# Substitutions at the interface of a nanobody and an archaeal UPF0235 protein

The starting design is a 116-residue nanobody (VHH) modelled against the archaeal UPF0235 protein DWC01_06630.

Target sequence: MDLGRCLTSTLDGAVVLDVEVQPGSTRQGVTGYNKWRSRLCVAVRVEAKQGQANQALVHVLAAQFGIKVAQIEVSTGHRSKQKSLRITASTHTELLERMRVLVEAVQ

Starting design: QLQLVESGGGLVQAGGSLRLSCTASGSQYAMGWFRQGPGKEREFVAVIRVYDGDTYYVDSVKGRFTISRDNAKNTLYLQMNSLKSEDTAVYYCAAEVKPIYPEDYWGKGTRVTVSS

The predicted pose of the binder on its target:
Amino acid sequence: MDLGRCLTSTLDGAVVLDVEVQPGSTRQGVTGYNKWRSRLCVAVRVEAKQGQANQALVHVLAAQFGIKVAQIEVSTGHRSKQKSLRITASTHTELLERMRVLVEAVQ
Amino acid sequence: QLQLVESGGGLVQAGGSLRLSCTASGSQYAMGWFRQGPGKEREFVAVIRVYDGDTYYVDSVKGRFTISRDNAKNTLYLQMNSLKSEDTAVYYCAAEVKPIYPEDYWGKGTRVTVSS
């Protein structure tokens, strides 16, 4: 499965990850990949209120990627289900491989 | 309000080719094709992103179908070669206007029938 379309390397050495978030879910974590939008699908249990979904998203992905919360932040789409995250702890190659494992584990 | 008008569907024998067209009335971030076969759910076929021309295909059509776009005519194409009976479906043009606040627009569909 080619997931590379949701990852972009930046000139300053970070990686930007494009996600589609489902708040208020009974599930939490990576749930799949949206081929139409080229976005990693992520569910969080919290409702989409007052920025709580953004905090939950960052904590969930930091845990699943094995990085610190300080190394991942929402960079665009703060009020949208379509978000981008800036990640400073991992290379493009490392993140791509970790995402492949996570997506395969759920589908 | 983005409008999408498909054309090019029809009846074709297995192994044959068809070219679908979809003319859009406005600007979009990405365009693509979905299809719905008899008794099946609508499934993704292919997408092209306007800003970088990047394409992606479902595995079942790779090497047989080519998605492309004429920017001047704001027209999306799907060249379908080596058609199989399982490609029989209503084909829908789709467009995504903005990636952050996505609002998907759909055509009414064009029917493709592949006979044995």
């Amino acid at each position: 499965m080619d997931l590379g379309r949701c990852l972009t390397s930046t000139l300053d050495g970070a990686v930007v990850l494009d996600v589609e978030v489902q708040p208020g879910s009974t599930r939490q974590g990576v749930t799949g990949y949206n081929k139409w939008r080229s976005r990693l699908c992520v569910a969080v249990r919290v409702e989409a209120k007052q920025g709580q979904a953004n905090q939950a998203l960052v904590h969930v992905l930091a845990a699943q990627f094995g990085i610190k919360v300080a190394q991942i932040e929402v960079s665009t789409g703060h009020r949208s289900k379509q978000k981008s995250l800036r990640i400073t702890a991992s290379t493009h190659t490392e993140l791509l491989e970790r995402m492949r494992v996570l997506v395969e584990a759920v589908q | 309000q983005l409008q999408l008008v498909e054309s090019g569907g029809g009846l074709v024998q297995a192994g044959g080719s068809l070219r679908l067209s979809c003319t859009a009335s406005g600007s979009q971030y990405a365009m693509g094709w979905f299809r719905q076969g008899p008794g099946k759910e609508r499934e993704f076929v292919a997408v092209i992103r306007v800003y970088d021309g990047d394409t992606y295909y479902v595995d079942s059509v790779k090497g047989r179908f080519t998605i492309s776009r004429d920017n001047a005519k704001n027209t999306l194409y799907l060249q379908m070669n080596s058609l199989k009976s399982e490609d029989t479906a209503v084909y829908y043009c789709a467009a995504e206007v903005k990636p952050i606040y996505p609002e998907d627009y759909w055509g009414k569909g064009t029917r493709v029938t592949v006979s044995s």

Numbering runs sequentially along each chain and follows no antibody scheme. Residues belong to the binder unless labelled as the target's.

F34, F44, V47, A94 and E96 gather around target W36. In the third complementarity-determining region (CDR3), E96 and D104 form salt bridges with target R37, while residues 100 to 102 reach target S80 and Q82. In CDR2, R49 and D54 lie near target R5.

All structures and binding outcomes here are computed rather than measured. Each variant is made from, and compared with, the best design so far, called the reference.

## 1. D54Q

D54 forms a salt bridge with target R5. Modelling suggests that, upon D54Q, the binder loses much of its affinity, and no reliable pose emerges. Neutral glutamine cannot keep the bridge, which may also offset repulsion between R49 and target R5.

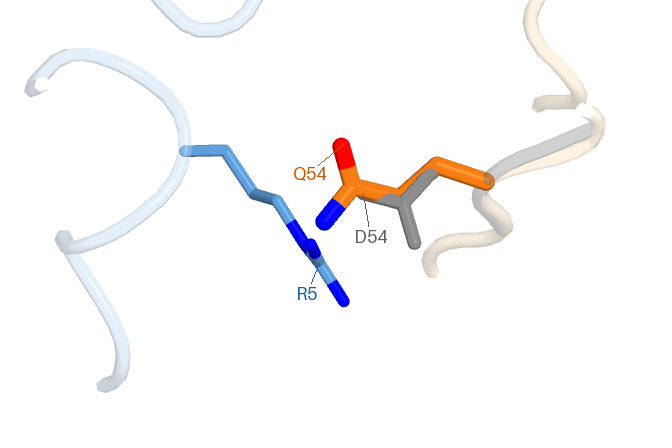
D54Q on the reference pose, with the old side chain gray, the new one orange and target R5 blue. These views use one predicted model apiece and draw its polar contacts as dashes; only those that persist from model to model count as bonds in the text.

## 2. A95Y

A95, at the base of CDR3, only grazes target W36. Of the reference and the A95Y variant, the better predicted binder is by far the reference. The variant cannot be placed with confidence, perhaps because a tyrosine ring crowds the loop's base.

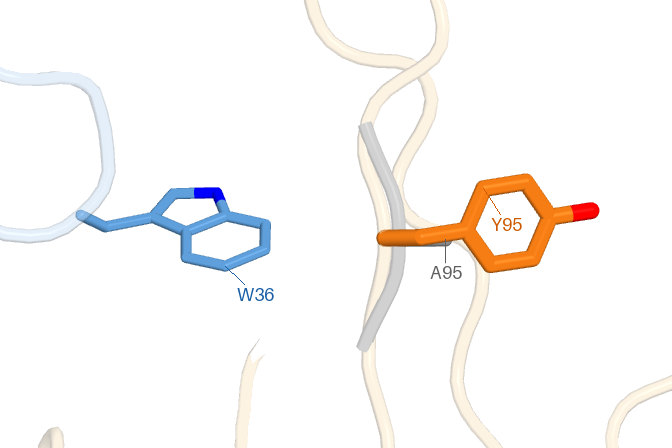
A95Y on the reference pose, beside target W36.

## 3. E96Y

E96 lies against target W36 and R37 and pairs with the arginine's charge. Once E96Y is made, the binder is predicted to bind far more tightly, and this variant becomes the reference.

Tyrosine keeps both packing contacts without the salt bridge. P99, Y101 and P102 gain backbone hydrogen bonds to target R37, while Y101 and P102 lose their packing. The benefit may come from this resettling of CDR3 around the arginine.

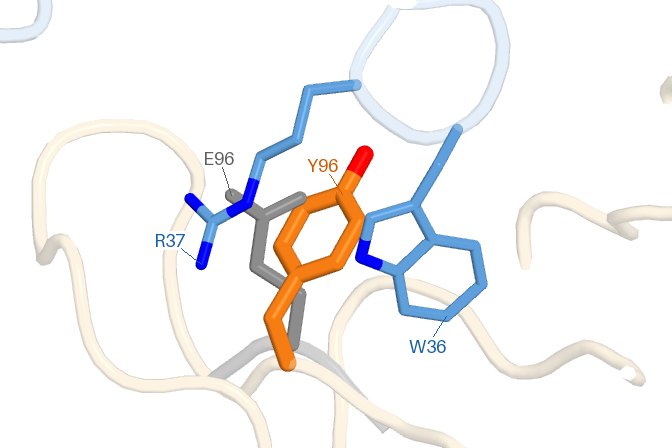
E96Y with target W36 and R37.

## 4. Y96F

Y96 rests on target W36 and R37, and phenylalanine removes only its hydroxyl. Next to the reference, the Y96F variant is predicted to bind far worse, with no dependable pose. The contacts do not explain this, since the hydroxyl has no evident target partner in the reference.

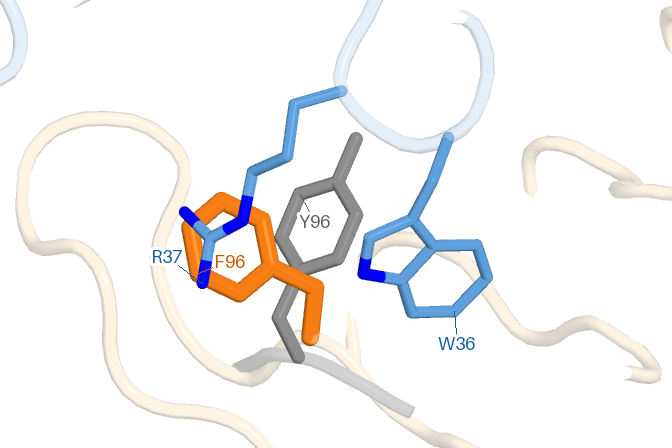
Y96F on the reference pose, with target W36 and R37.

## 5. V47F and P102N

Framework residue V47 touches target W36, and P102 makes a backbone hydrogen bond to target R37. The pair V47F and P102N is expected to leave the binder far less able to bind.

The pose changes, with F47 against target N34 and W36, and N102 just brushing target D2 and K35. The larger ring may force the move, but neither substitution is tested alone.

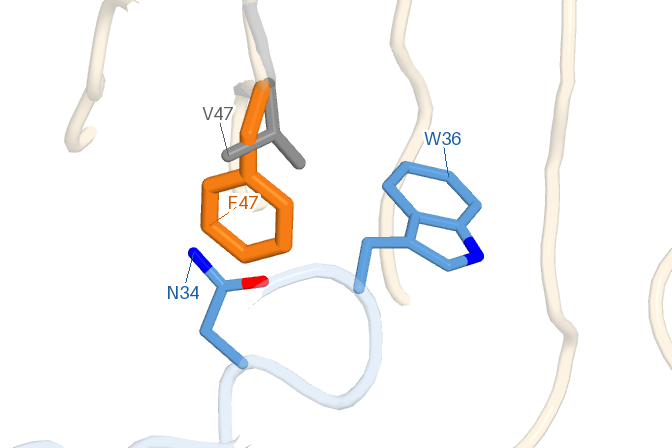
V47F with target N34 and W36, the reference laid onto the variant's pose.

## 6. G32A

G32 makes only glancing contact with target W36. The predicted effect of G32A is to weaken binding greatly.

Alanine does pack against the tryptophan, but the backbone hydrogen bonds from P99 to target R37 and from I100 to target S80 disappear. R49 also moves away from target R5. Even a methyl group here seems to disturb how the binder sits.

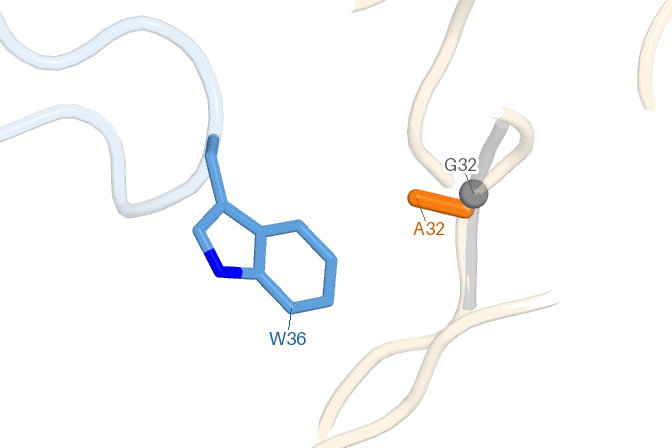
G32A beside target W36.

## 7. D104L

D104 packs against and hydrogen-bonds to target W36, and forms a salt bridge with target R37. Modelling suggests that D104L costs the binder much of its affinity, leaving no credible pose. Leucine can supply neither polar interaction, which probably explains the loss.

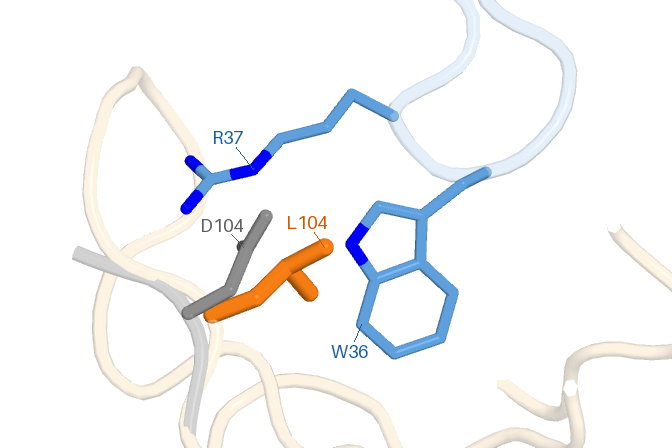
D104L on the reference pose, with target W36 and R37.

## 8. D104Q

Glutamine offers a polar replacement for the same aspartate beside target W36 and R37. Of the two designs, the reference is the far better predicted binder, and the variant's placement is uncertain. Polarity alone appears insufficient, so aspartate's charge, its shorter reach or both may matter.

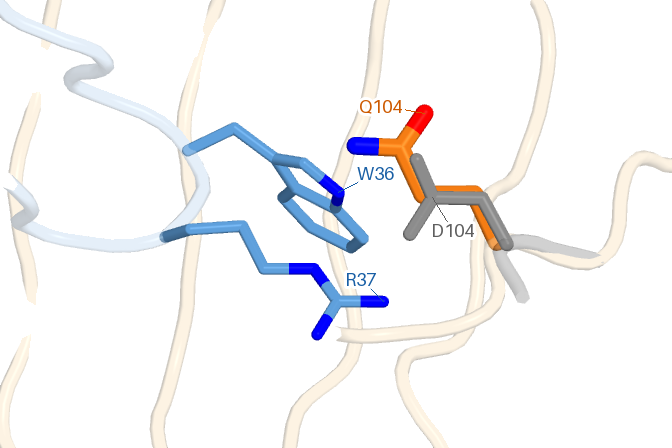
D104Q on the reference pose, with target W36 and R37.

## 9. T55S and Y96R

T55 scarcely meets target R5, whereas Y96 lies against target W36 and R37. With T55S and Y96R in place, the binder is predicted to bind far more loosely and has no reliable pose. Repulsion between R96 and target R37 is plausible, although T55S may contribute.

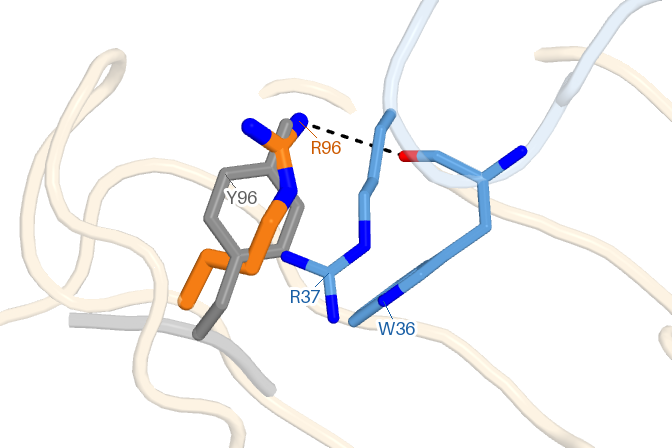
Y96R with target W36 and R37.

## 10. Y101Q and P102S

Y101 and P102 both make backbone hydrogen bonds to target R37. Next to the reference, the variant with Y101Q and P102S is predicted to bind about equally well, so it is not carried forward.

S102 keeps its bond, Q101 touches target S80 and gains a backbone hydrogen bond to target Q82, and I100 packs against that glutamine. Backbone bonds lost at P99, I100 and E103 may cancel these gains.

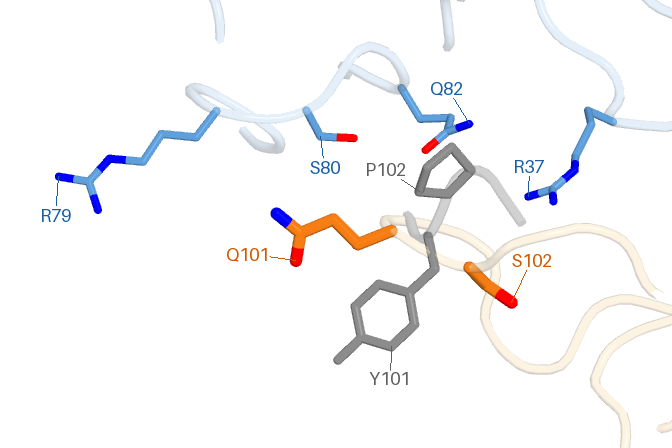
Y101Q and P102S with target R37, R79, S80 and Q82.

## 11. Y96E and P99E

Y96 contacts target W36 and R37, and P99 has a backbone hydrogen bond to the latter. Together, Y96E and P99E are expected to leave the binder less able to bind.

E96 and E99 form salt bridges with target R37 and R39, respectively, yet residues 99 to 102 lose their backbone bonds. The loop regains its starting packing, which suggests that its arrangement matters more than added charge pairs.

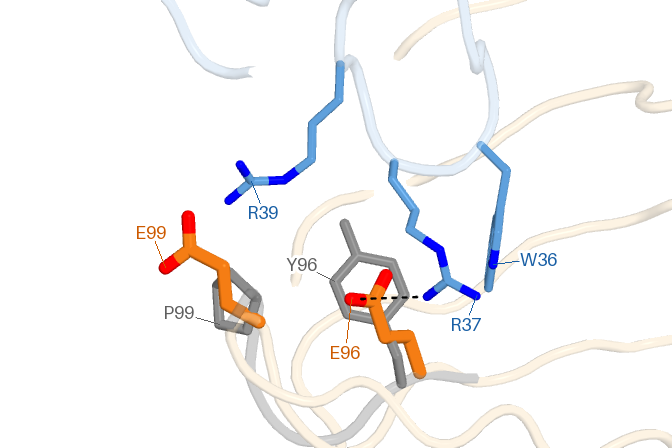
Y96E and P99E with target W36, R37 and R39.

## 12. G32L and Y56G

G32 skims target W36, while Y56 leans on target R5 and K35. The computed effect of G32L with Y56G is to weaken binding sharply, leaving no trustworthy pose. Leucine may crowd the tryptophan and glycine removes an aromatic surface, but their effects cannot be separated.

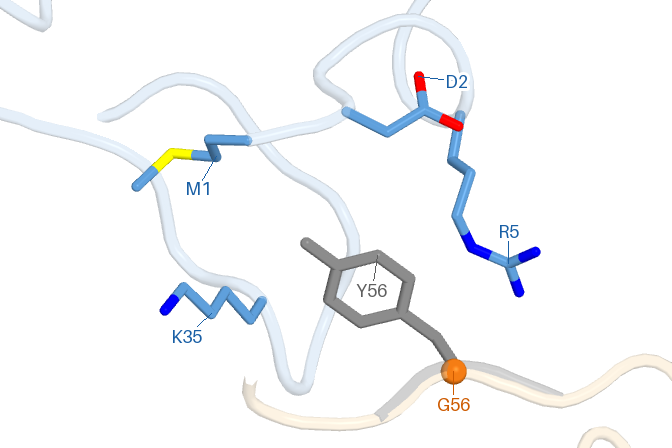
Y56G on the reference pose, with target M1, D2, R5 and K35.

## 13. Y101D

Y101 meets target R37 through a backbone hydrogen bond. Modelling suggests that, upon Y101D, the binder gains affinity. The reference now carries E96Y and Y101D.

D101 hydrogen-bonds to target S80 and makes a backbone bond to target Q82. Y96 gains a hydrogen bond to the backbone of target W36, and I100 and P102 gain packing, although several earlier backbone bonds are lost. A short, acidic side chain may suit this polar target loop.

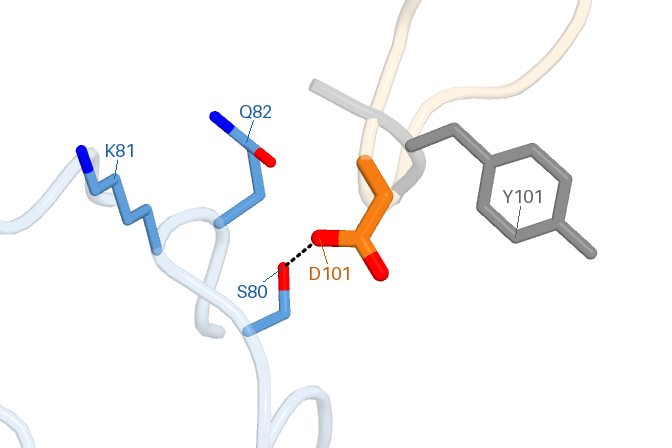
Y101D with target S80, K81 and Q82.

## 14. P99A

P99 now makes a backbone hydrogen bond to target R39. Of the reference and the P99A variant, the reference is predicted to bind much better.

A99 has no stable contact, and the pose shifts. Y96 bonds to target Q82 and K98 pairs with target D18, but I100 loses its packing and D101 its bond to target S80. Proline's rigidity probably helps shape CDR3.

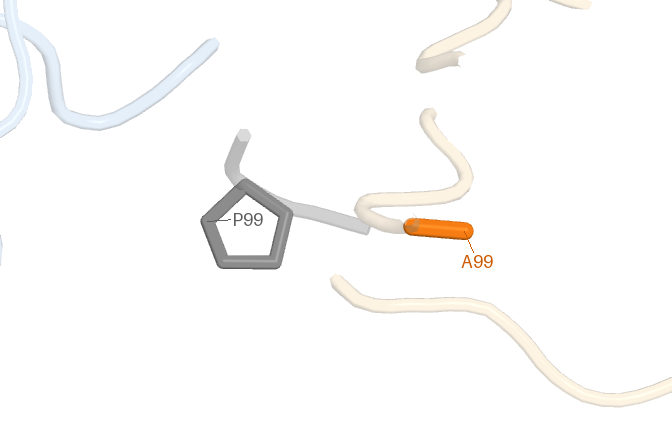
P99A, with the reference laid onto the variant's pose.

## 15. V47I

V47 sits against target W36. Once V47I is made, the binder is predicted to bind about as before, and the reference keeps valine. Isoleucine touches the same tryptophan, so its extra carbon seems tolerated without adding anything useful.

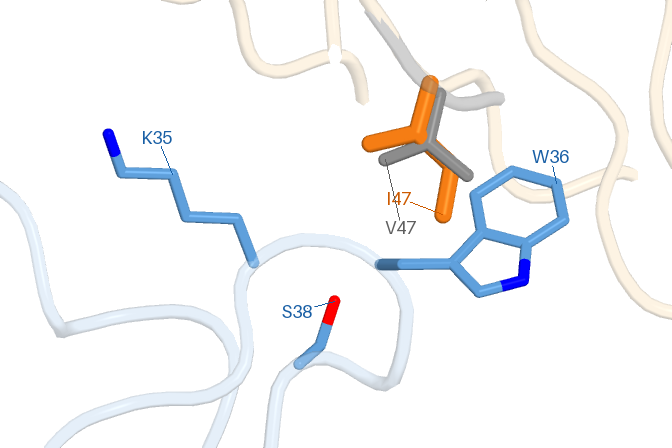
V47I with target K35, W36 and S38.

## 16. V47D and A94Y

V47 and A94 both flank target W36. Next to the reference, the variant with V47D and A94Y is predicted to bind far worse, and no convincing pose is found. Burying a charge beside the tryptophan or crowding it with tyrosine could each be responsible.

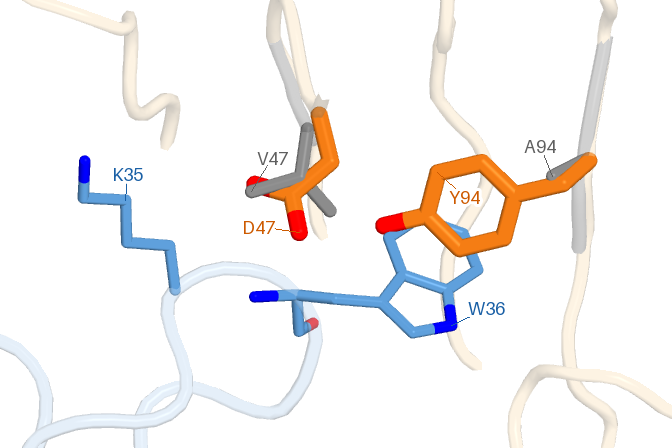
V47D and A94Y on the reference pose, with target K35 and W36.

## 17. I100Y and P102D

I100 touches target Q82, and P102 touches target R37 and Q82. The pair I100Y and P102D is expected to leave the binder better able to bind, and both join the reference.

Y100 spreads across target strand residues T76, Q82, K83 and S84, hydrogen-bonding to the last and making a backbone bond to target S80. D102 hydrogen-bonds to target S80 and the backbone of target K81, against which it also packs. D101 trades its bonds for a backbone bond to target R37, E103 gains one too, and Y96 loses its hydrogen bond. The broader contact probably helps, though neither substitution can be credited alone.

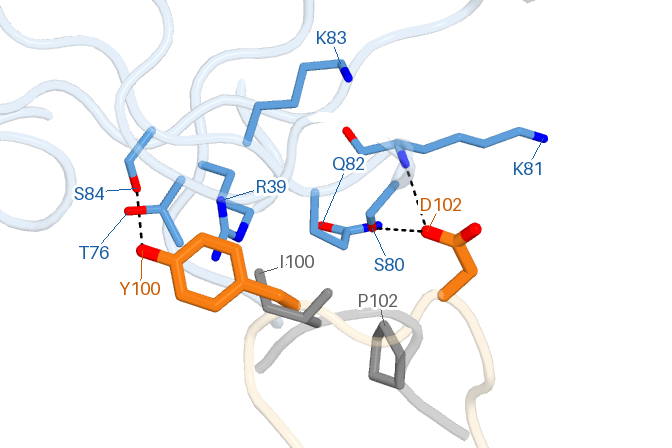
I100Y and P102D with target R39, T76 and S80 to S84.

## 18. Y96I

Y96 still rests on target W36 and R37. The predicted effect of Y96I is to leave binding about as it is, so tyrosine stays. Isoleucine packs against both residues, suggesting that neither ring nor hydroxyl is essential in this version of the loop.

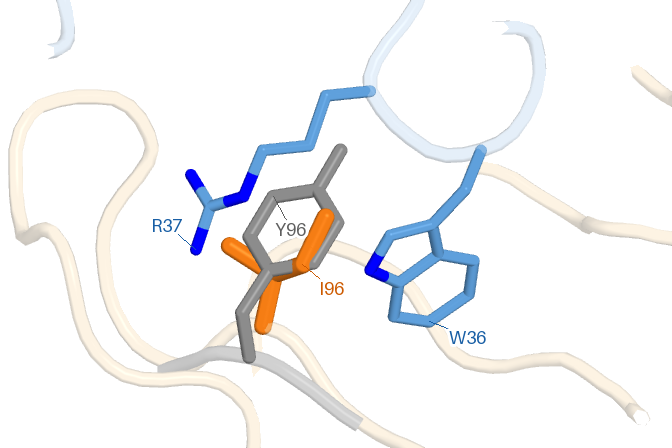
Y96I with target W36 and R37.

## What the target wants from a binder

The best design overall carries E96Y, I100Y, Y101D and P102D. It is predicted to bind far better than the start, with a confidently modelled interface.

Final design: QLQLVESGGGLVQAGGSLRLSCTASGSQYAMGWFRQGPGKEREFVAVIRVYDGDTYYVDSVKGRFTISRDNAKNTLYLQMNSLKSEDTAVYYCAAYVKPYDDEDYWGKGTRVTVSS

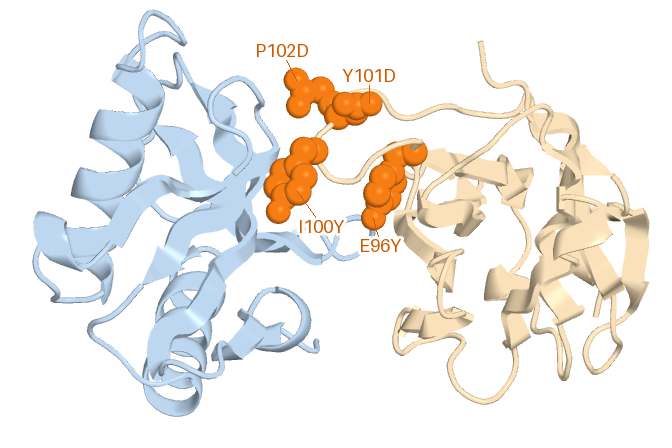
The final complex, with the target pale blue, the binder pale orange and side chains that differ from the start as orange spheres.

The predictions favor a snug, largely nonpolar pocket for target W36, built from F34, F44, A94 and valine or isoleucine at 47. They favor aspartate at 54 and 104, opposite target R5 and R37. Tyrosine or isoleucine serves at 96, although phenylalanine's poor showing in an earlier reference warns that hydrophobicity is no guarantee. Further along CDR3, they favor proline at 99, aspartate at 101, and Y100 together with D102, covering target S80 to S84.

Changes to avoid are added bulk at 32 or 95, loss of the acids at 54 or 104, and alanine at 99. Paired substitutions also cast doubt on phenylalanine or aspartate at 47, tyrosine at 94, arginine at 96 and glycine at 56. An added salt bridge does not ensure better predicted binding when CDR3 loses other contacts in exchange.